A tyrosine on one strand of the target, a Cupin 2 conserved barrel domain protein, meets both helices of a 67-residue minibinder. Around it lie a tryptophan, several histidines and some acidic side chains.

Target sequence: MHEPAPEELWRRKLVDEGFDNVYIWRDAPHAEYHDHSHPFTSAHIILDGEMRVVSEKEGRILRPGDRMDVIAGTIHSVAMGDEGCRYIVAEKH

Starting binder: SLLEILFWSRVKRFFDMMSMALSNFIRKLENADDDDDIEEQVELFMAQMEAYMEQFEEFLEEFLEQQ

The predicted pose of the binder on its target:
């Protein structure tokens, strides 16, 4: 008997929290996104690899299981680790 | 409708990510020390673009199947 994938458990939780667009994204090793913002609030849950996020002059390294939410309009930058990063993105529109 | 909003949000995100990837690539090339550095940056950029295109195609296929 197979257990539900961690992605499915997170998807259910995020929908319950009011996120209306939930999908999985994959970035190549060392992908970088310089300072930017979005007009929507988003949540990011790391499934594989690592993601470094700098927001409001504070940096975090996110590893599998970690979550970081970015409030609409918040400027942030992102860099992916040596093996890239696969993560859940949830958007609240 | 909500479906249209989500569709255009993903399209805009795709183009925004491509724009940032290109900008970062140009910056990396401007700061490259030698030909090996340039080759590495090109390989990273190509891998990033390939991943984008594959994922955008997957998104479009899923969206069109829902029509």
């Amino acid at each position: 008997m197979h257990e539900p994938a961690p992605e499915e458990l997170w998807r259910r939780k995020l929908v319950d929290e009011g996120f209306d667009n939930v999908y999985i994204w994959r970035d190549a090793p060392h992908a970088e996104y310089h300072d930017h913002s979005h007009p929507f609030t988003s949540a990011h849950i790391i499934l594989d690899g690592e993601m470094r996020v700098v927001s409001e002059k504070e940096g975090r390294i996110l590893r599998p299981g970690d979550r970081m939410d970015v409030i609409a309009g918040t400027i942030h930058s992102v860099a992916m680790g040596d093996e890239g990063c696969r993560y859940i993105v949830a958007e609240k529109h | 409708s909500l479906l249209e909003i989500l569709f255009w949000s993903r399209v805009k995100r795709f183009f925004d990510m491509m724009s940032m990837a290109l900008s970062n690539f140009i910056r990396k090339l401007e700061n490259a020390d030698d030909d090996d550095d340039i080759e590495e940056q090109v390989e990273l950029f190509m891998a990033q673009m390939e991943a984008y295109m594959e994922q955008f195609e997957e998104f479009l296929e899923e969206f069109l199947e829902q029509q």

All structures and binding effects here are computed rather than measured, so they remain predictions however plausible they look. Each candidate carries binder substitutions and is compared with the reference, the best design so far.

## Candidate 1: S9->K/R27->L

Problem: On binder helix 1, S9 hydrogen-bonds to target H93 and R27 grazes target H34. Is S9->K/R27->L predicted to strengthen or weaken binding?

Solution: Neither; predicted binding stays about the same, and the starting design remains the reference. K9 only brushes target D20, N21 and H93, while L27 has no lasting contact.

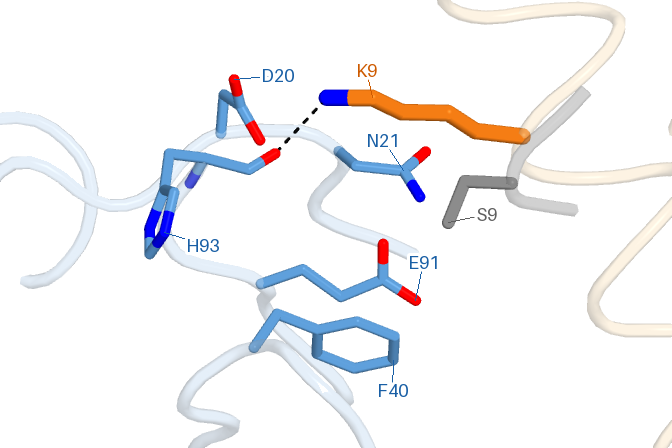
S9->K near target D20, N21 and H93, with the old side chain gray, the new one orange and target residues blue. Each close-up shows one of several predicted models, with close polar atoms joined by dashes; the discussion ignores those that don't recur across predictions.

## Candidate 2: M20->I/E58->I

Problem: M20 on helix 1 lies against target Y33 and H36; E58 on helix 2 forms a salt bridge with target R26. Would M20->I/E58->I change predicted binding?

Solution: Yes, it strengthens, and both substitutions carry forward. I20 keeps both neighbours and adds a backbone hydrogen bond to target H34, while I58 loses steady contact. Branched isoleucine may seat the helix better, but other contacts also shift, and neither substitution is tested alone.

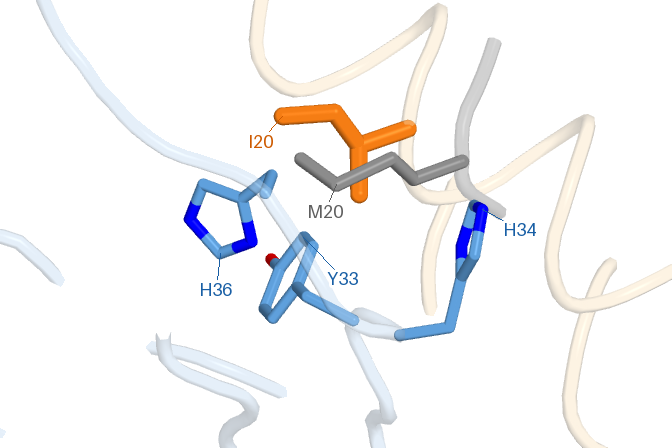
M20->I beside target Y33, H34 and H36.

## Candidate 3: R13->Y/Q48->Y

Problem: R13 on helix 1 touches target F40 and pairs with E91. Q48 on helix 2 touches target A31 and hydrogen-bonds to Y33. Could R13->Y/Q48->Y cost the binder some grip?

Solution: Yes, the modelled grip loosens, so the reference stands. Both tyrosines find aromatic neighbours, but the salt bridge goes and binder Y52 loses target Y33. Crowding around Y33 is one possible cause.

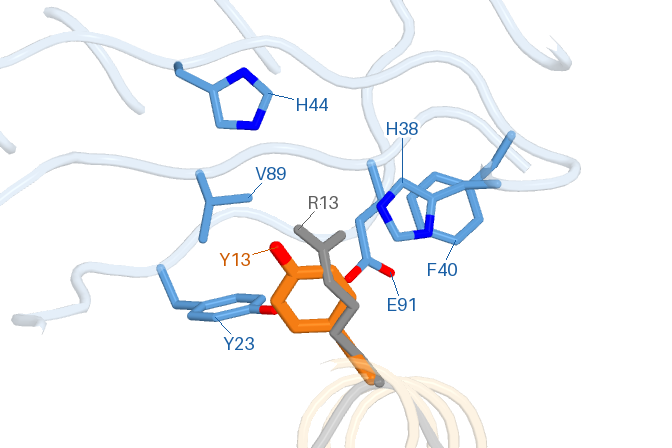
R13->Y among target Y23, F40 and E91.

## Candidate 4: K28->A

Problem: K28 on helix 1 forms a salt bridge with target E32. Would you expect K28->A to destabilise the complex?

Solution: Yes, the complex is predicted to be less stable, and lysine stays. Alanine, short and uncharged, makes no lasting target contact, which suggests that the charge pair is useful.

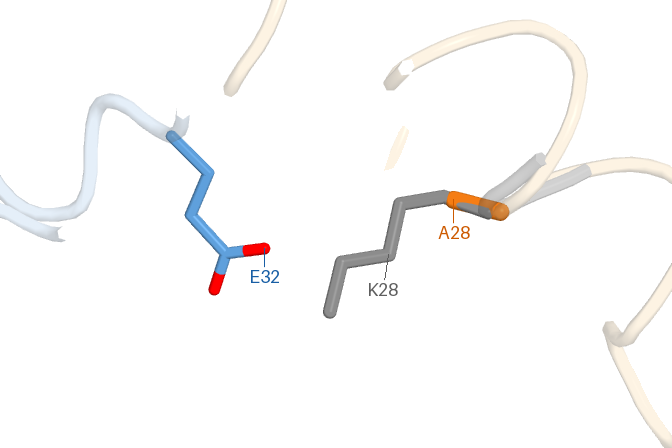
K28->A opposite target E32.

## Candidate 5: N24->T

Problem: N24 on helix 1 rests against target E32 and H34. If built, would N24->T beat the reference at binding?

Solution: Most likely, yes; the predicted gain is large, and this becomes the reference. T24 contacts target E32 and Y33 and hydrogen-bonds to the backbone of H34. Threonine's compact pairing of hydroxyl and methyl probably lets it bond and pack at once.

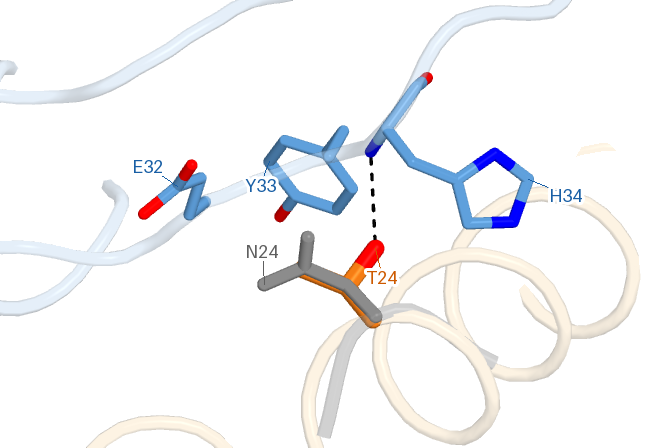
N24->T alongside target E32, Y33 and H34.

## Candidate 6: A47->E

Problem: A47 on helix 2 just reaches target A28. Is A47->E a gain, a loss or neutral for binding?

Solution: Neutral, by prediction, so alanine stays. The longer glutamate lies against target loop residues A28 and P29, but neither offers a positive charge, perhaps explaining why the added contact brings little.

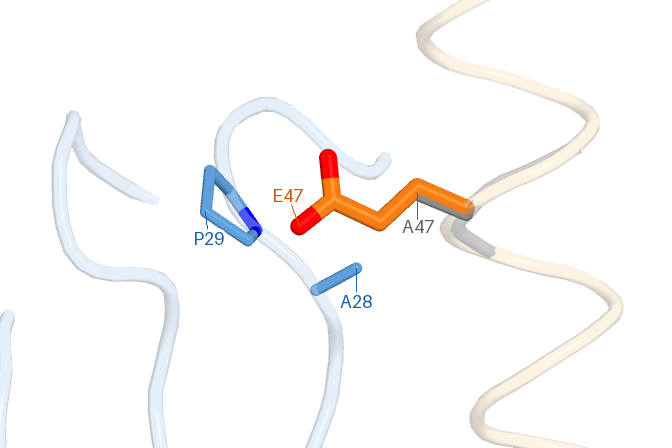
A47->E beside target A28 and P29.

## Candidate 7: L44->Q

Problem: L44 on helix 2 leans on target H30. Is L44->Q predicted to strengthen or weaken binding?

Solution: Neither; predicted binding is about level, and leucine stays. Glutamine also meets H30, so this contact seems not to require a hydrophobic side chain.

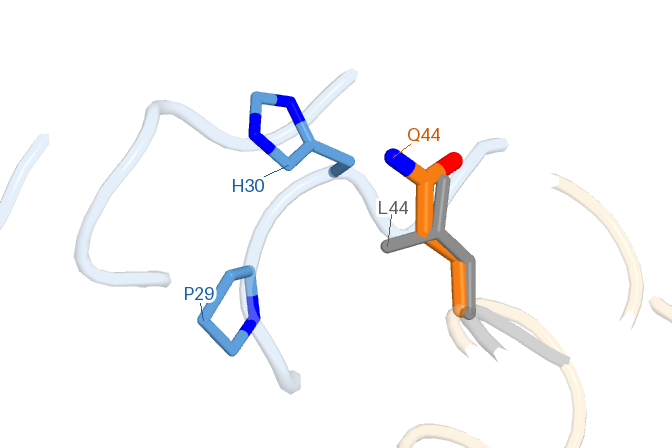
L44->Q near target P29 and H30.

## Candidate 8: L6->Y

Problem: L6, early in helix 1, sits against target N21. Would L6->Y bind any differently from the reference?

Solution: No, essentially no differently in the model, and the substitution is dropped. Tyrosine only skims target D20 and N21, suggesting that close packing here matters little.

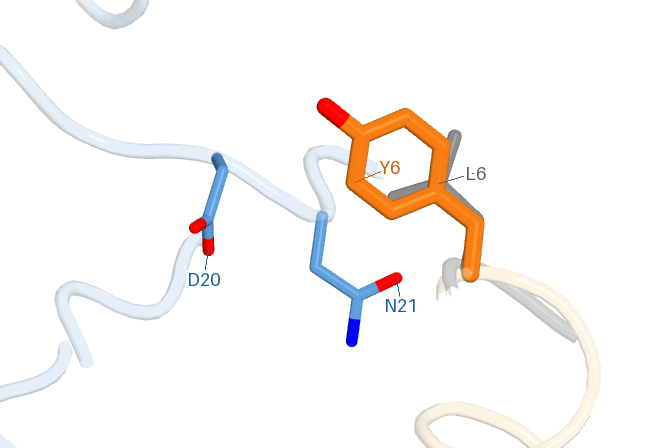
L6->Y near target D20 and N21.

## Candidate 9: I20->W/Y52->F

Problem: Binder I20 contacts target Y33, H34 and H36. Y52 on helix 2 lies against target W25 and Y33, hydrogen-bonding to the latter. Could I20->W/Y52->F cost some grip?

Solution: Yes, the predicted grip loosens greatly, and neither is kept. W20 meets target H36 and H38, leaving Y33 and H34. F52 retains both aromatic neighbours but lacks the bonding hydroxyl. Tryptophan may be too bulky, though the two effects cannot be separated.

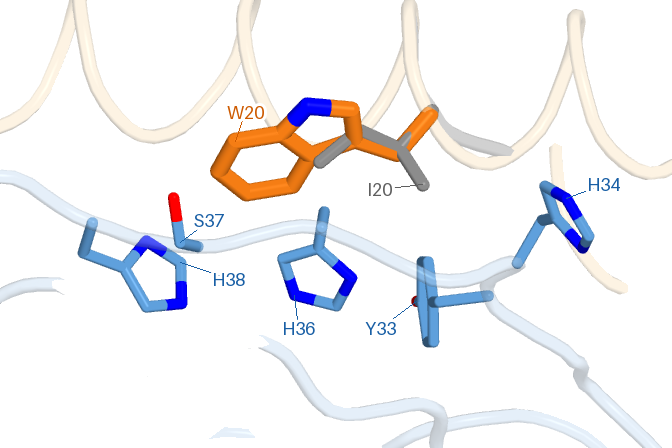
I20->W among target Y33, H34, H36 and H38.

## Candidate 10: R13->I

Problem: Binder R13 now hydrogen-bonds to target Y23 and H38, touches F40 and pairs with E91. Would you expect R13->I to destabilise the complex?

Solution: No, computed stability stays about the same, and arginine remains. Of those partners, isoleucine keeps only F40. New contacts elsewhere, including binder M17 with target H36, may compensate.

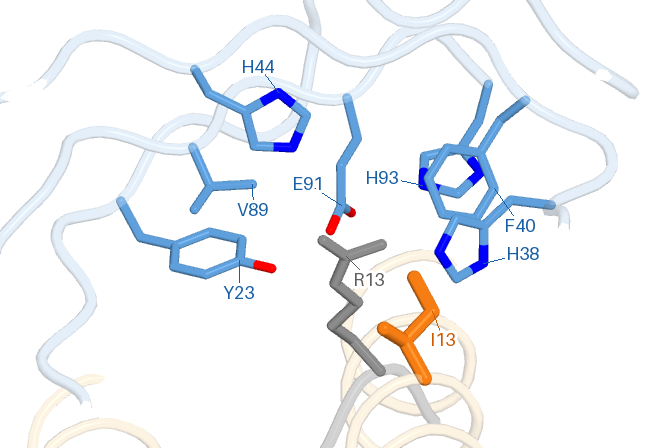
R13->I among target Y23, H38, F40 and E91.

## Candidate 11: Y52->M

Problem: Binder Y52 still touches target W25 and Y33 and hydrogen-bonds to Y33. If built, would Y52->M outdo the reference?

Solution: Most likely, yes; predicted binding improves, and M52 carries forward. Methionine keeps both rings as neighbours without the hydrogen bond. Binder A51 now reaches target D27 and A28, and binder Q48 trades its bond to target Y33 for one to the E32 backbone. A slimmer, flexible side chain may let helix 2 settle closer.

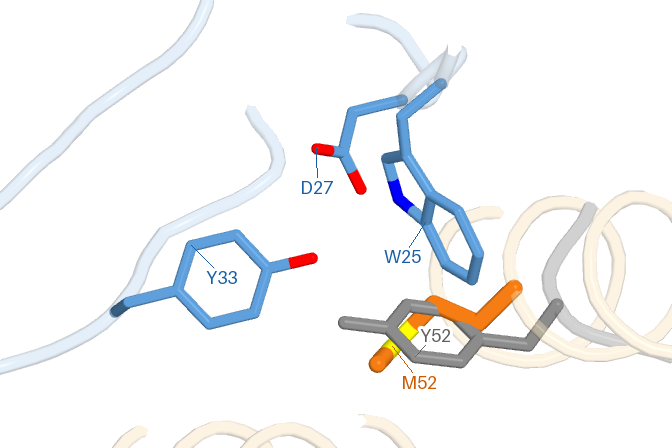
Y52->M beside target W25, D27 and Y33.

## Candidate 12: R13->Y

Problem: Binder R13 lies against target H38 and F40 and pairs with E91. Is R13->Y alone a gain, a loss or neutral?

Solution: Neutral in the prediction, so the reference holds. Tyrosine keeps H38 and F40, and the salt bridge again appears dispensable. This casts suspicion on Q48->Y in candidate 3, although the surrounding design has since changed.

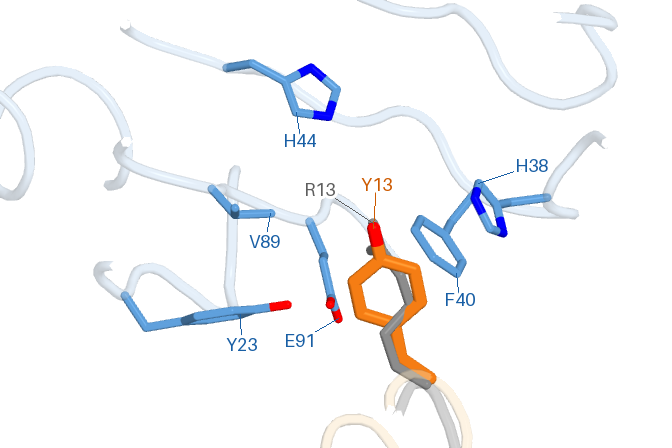
R13->Y near target H38, F40 and E91.

## Candidate 13: M52->K

Problem: Binder M52 nestles against target W25 and Y33. Is M52->K predicted to strengthen or weaken binding?

Solution: It is predicted to weaken it, and methionine stays. Lysine touches W25 and hydrogen-bonds to Y33 but no longer packs against it, and binder A51 loses target D27 and A28. A charged tip probably suits this aromatic patch less well.

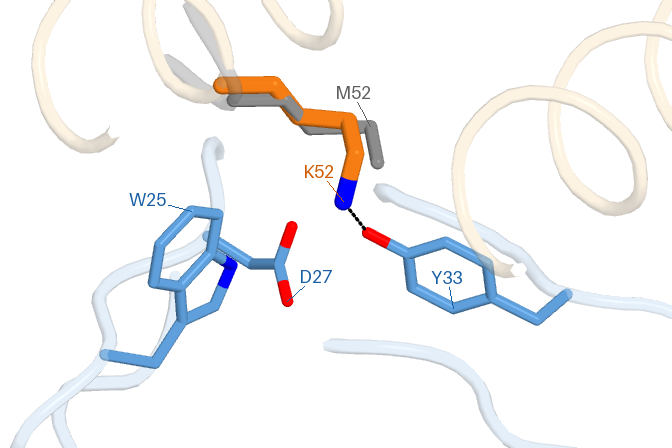
M52->K beside target W25, D27 and Y33.

## Candidate 14: T24->I

Problem: Binder T24 touches target E32 and H34 and bonds to the H34 backbone. Would T24->I bind any differently?

Solution: Yes, far more weakly by prediction, so threonine stays. Isoleucine contacts target E32, Y33 and H34, but the hydrogen bond disappears, as does one from binder S23 to H34. The missing hydroxyl and extra bulk are the likely causes.

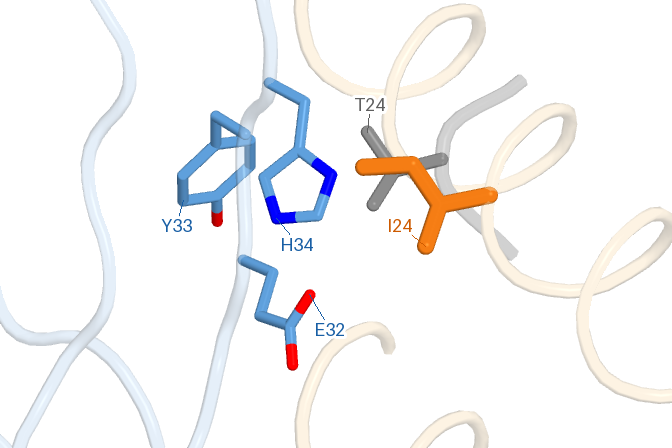
T24->I alongside target E32, Y33 and H34.

## Candidate 15: M52->L

Problem: Binder M52 spans target W25 and Y33. Could M52->L cost some grip?

Solution: Yes, the computed grip loosens, and the reference is unchanged. Leucine keeps W25 but loses Y33. Hydrophobicity alone seems insufficient; methionine's longer, unbranched chain may reach both rings more easily.

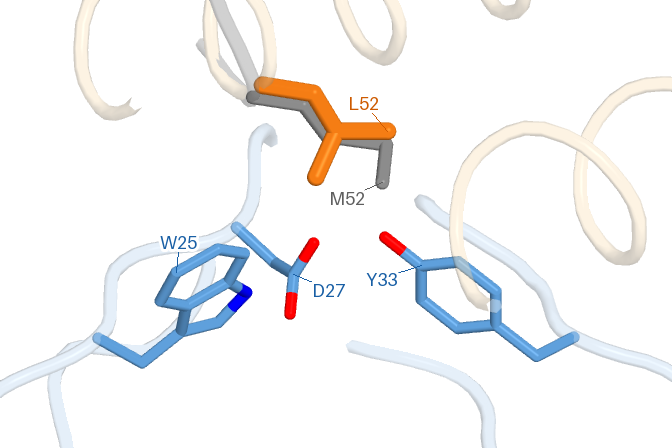
M52->L beside target W25, D27 and Y33.

## Candidate 16: R27->Q

Problem: Binder R27 now rests on target H34 and forms a salt bridge with D35. Would you expect R27->Q to destabilise the complex?

Solution: No, predicted stability is about the same, and arginine stays. Glutamine keeps H34 without the charge pair, which may be too exposed to water to contribute much.

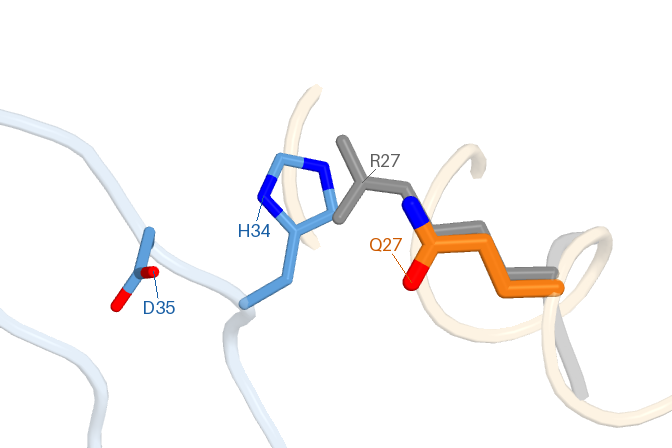
R27->Q near target H34 and D35.

## What this target wants

The best design comes from candidate 11. It carries M20->I/N24->T/Y52->M/E58->I and is predicted to bind far better than the start.

Final binder: SLLEILFWSRVKRFFDMMSIALSTFIRKLENADDDDDIEEQVELFMAQMEAMMEQFEIFLEEFLEQQ

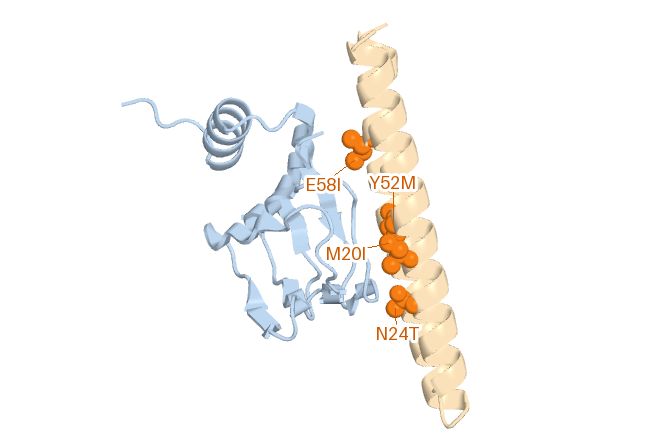
The final complex, with the target pale blue, the binder pale orange and side chains that differ from the start as orange spheres.

The predictions favor a close fit around target W25 and the stretch from E32 to H34. At binder position 24 they favor threonine, small and able to bond to the H34 backbone, over asparagine or isoleucine. At 52 they favor flexible, nonpolar methionine touching both W25 and Y33, over tyrosine, leucine or lysine. Position 28 does better with a positive lysine facing target E32 than with alanine.

Isoleucine at binder position 20 looks suitable, while tryptophan there and tyrosine at 48 look worth avoiding, though all three judgments rest on paired substitutions. Positions 6, 9, 13, 27, 44 and 47 each tolerate change without predicted gain. Above all, the predictions argue against trading the compact hydrogen-bonding side chain at 24 for hydrophobic bulk.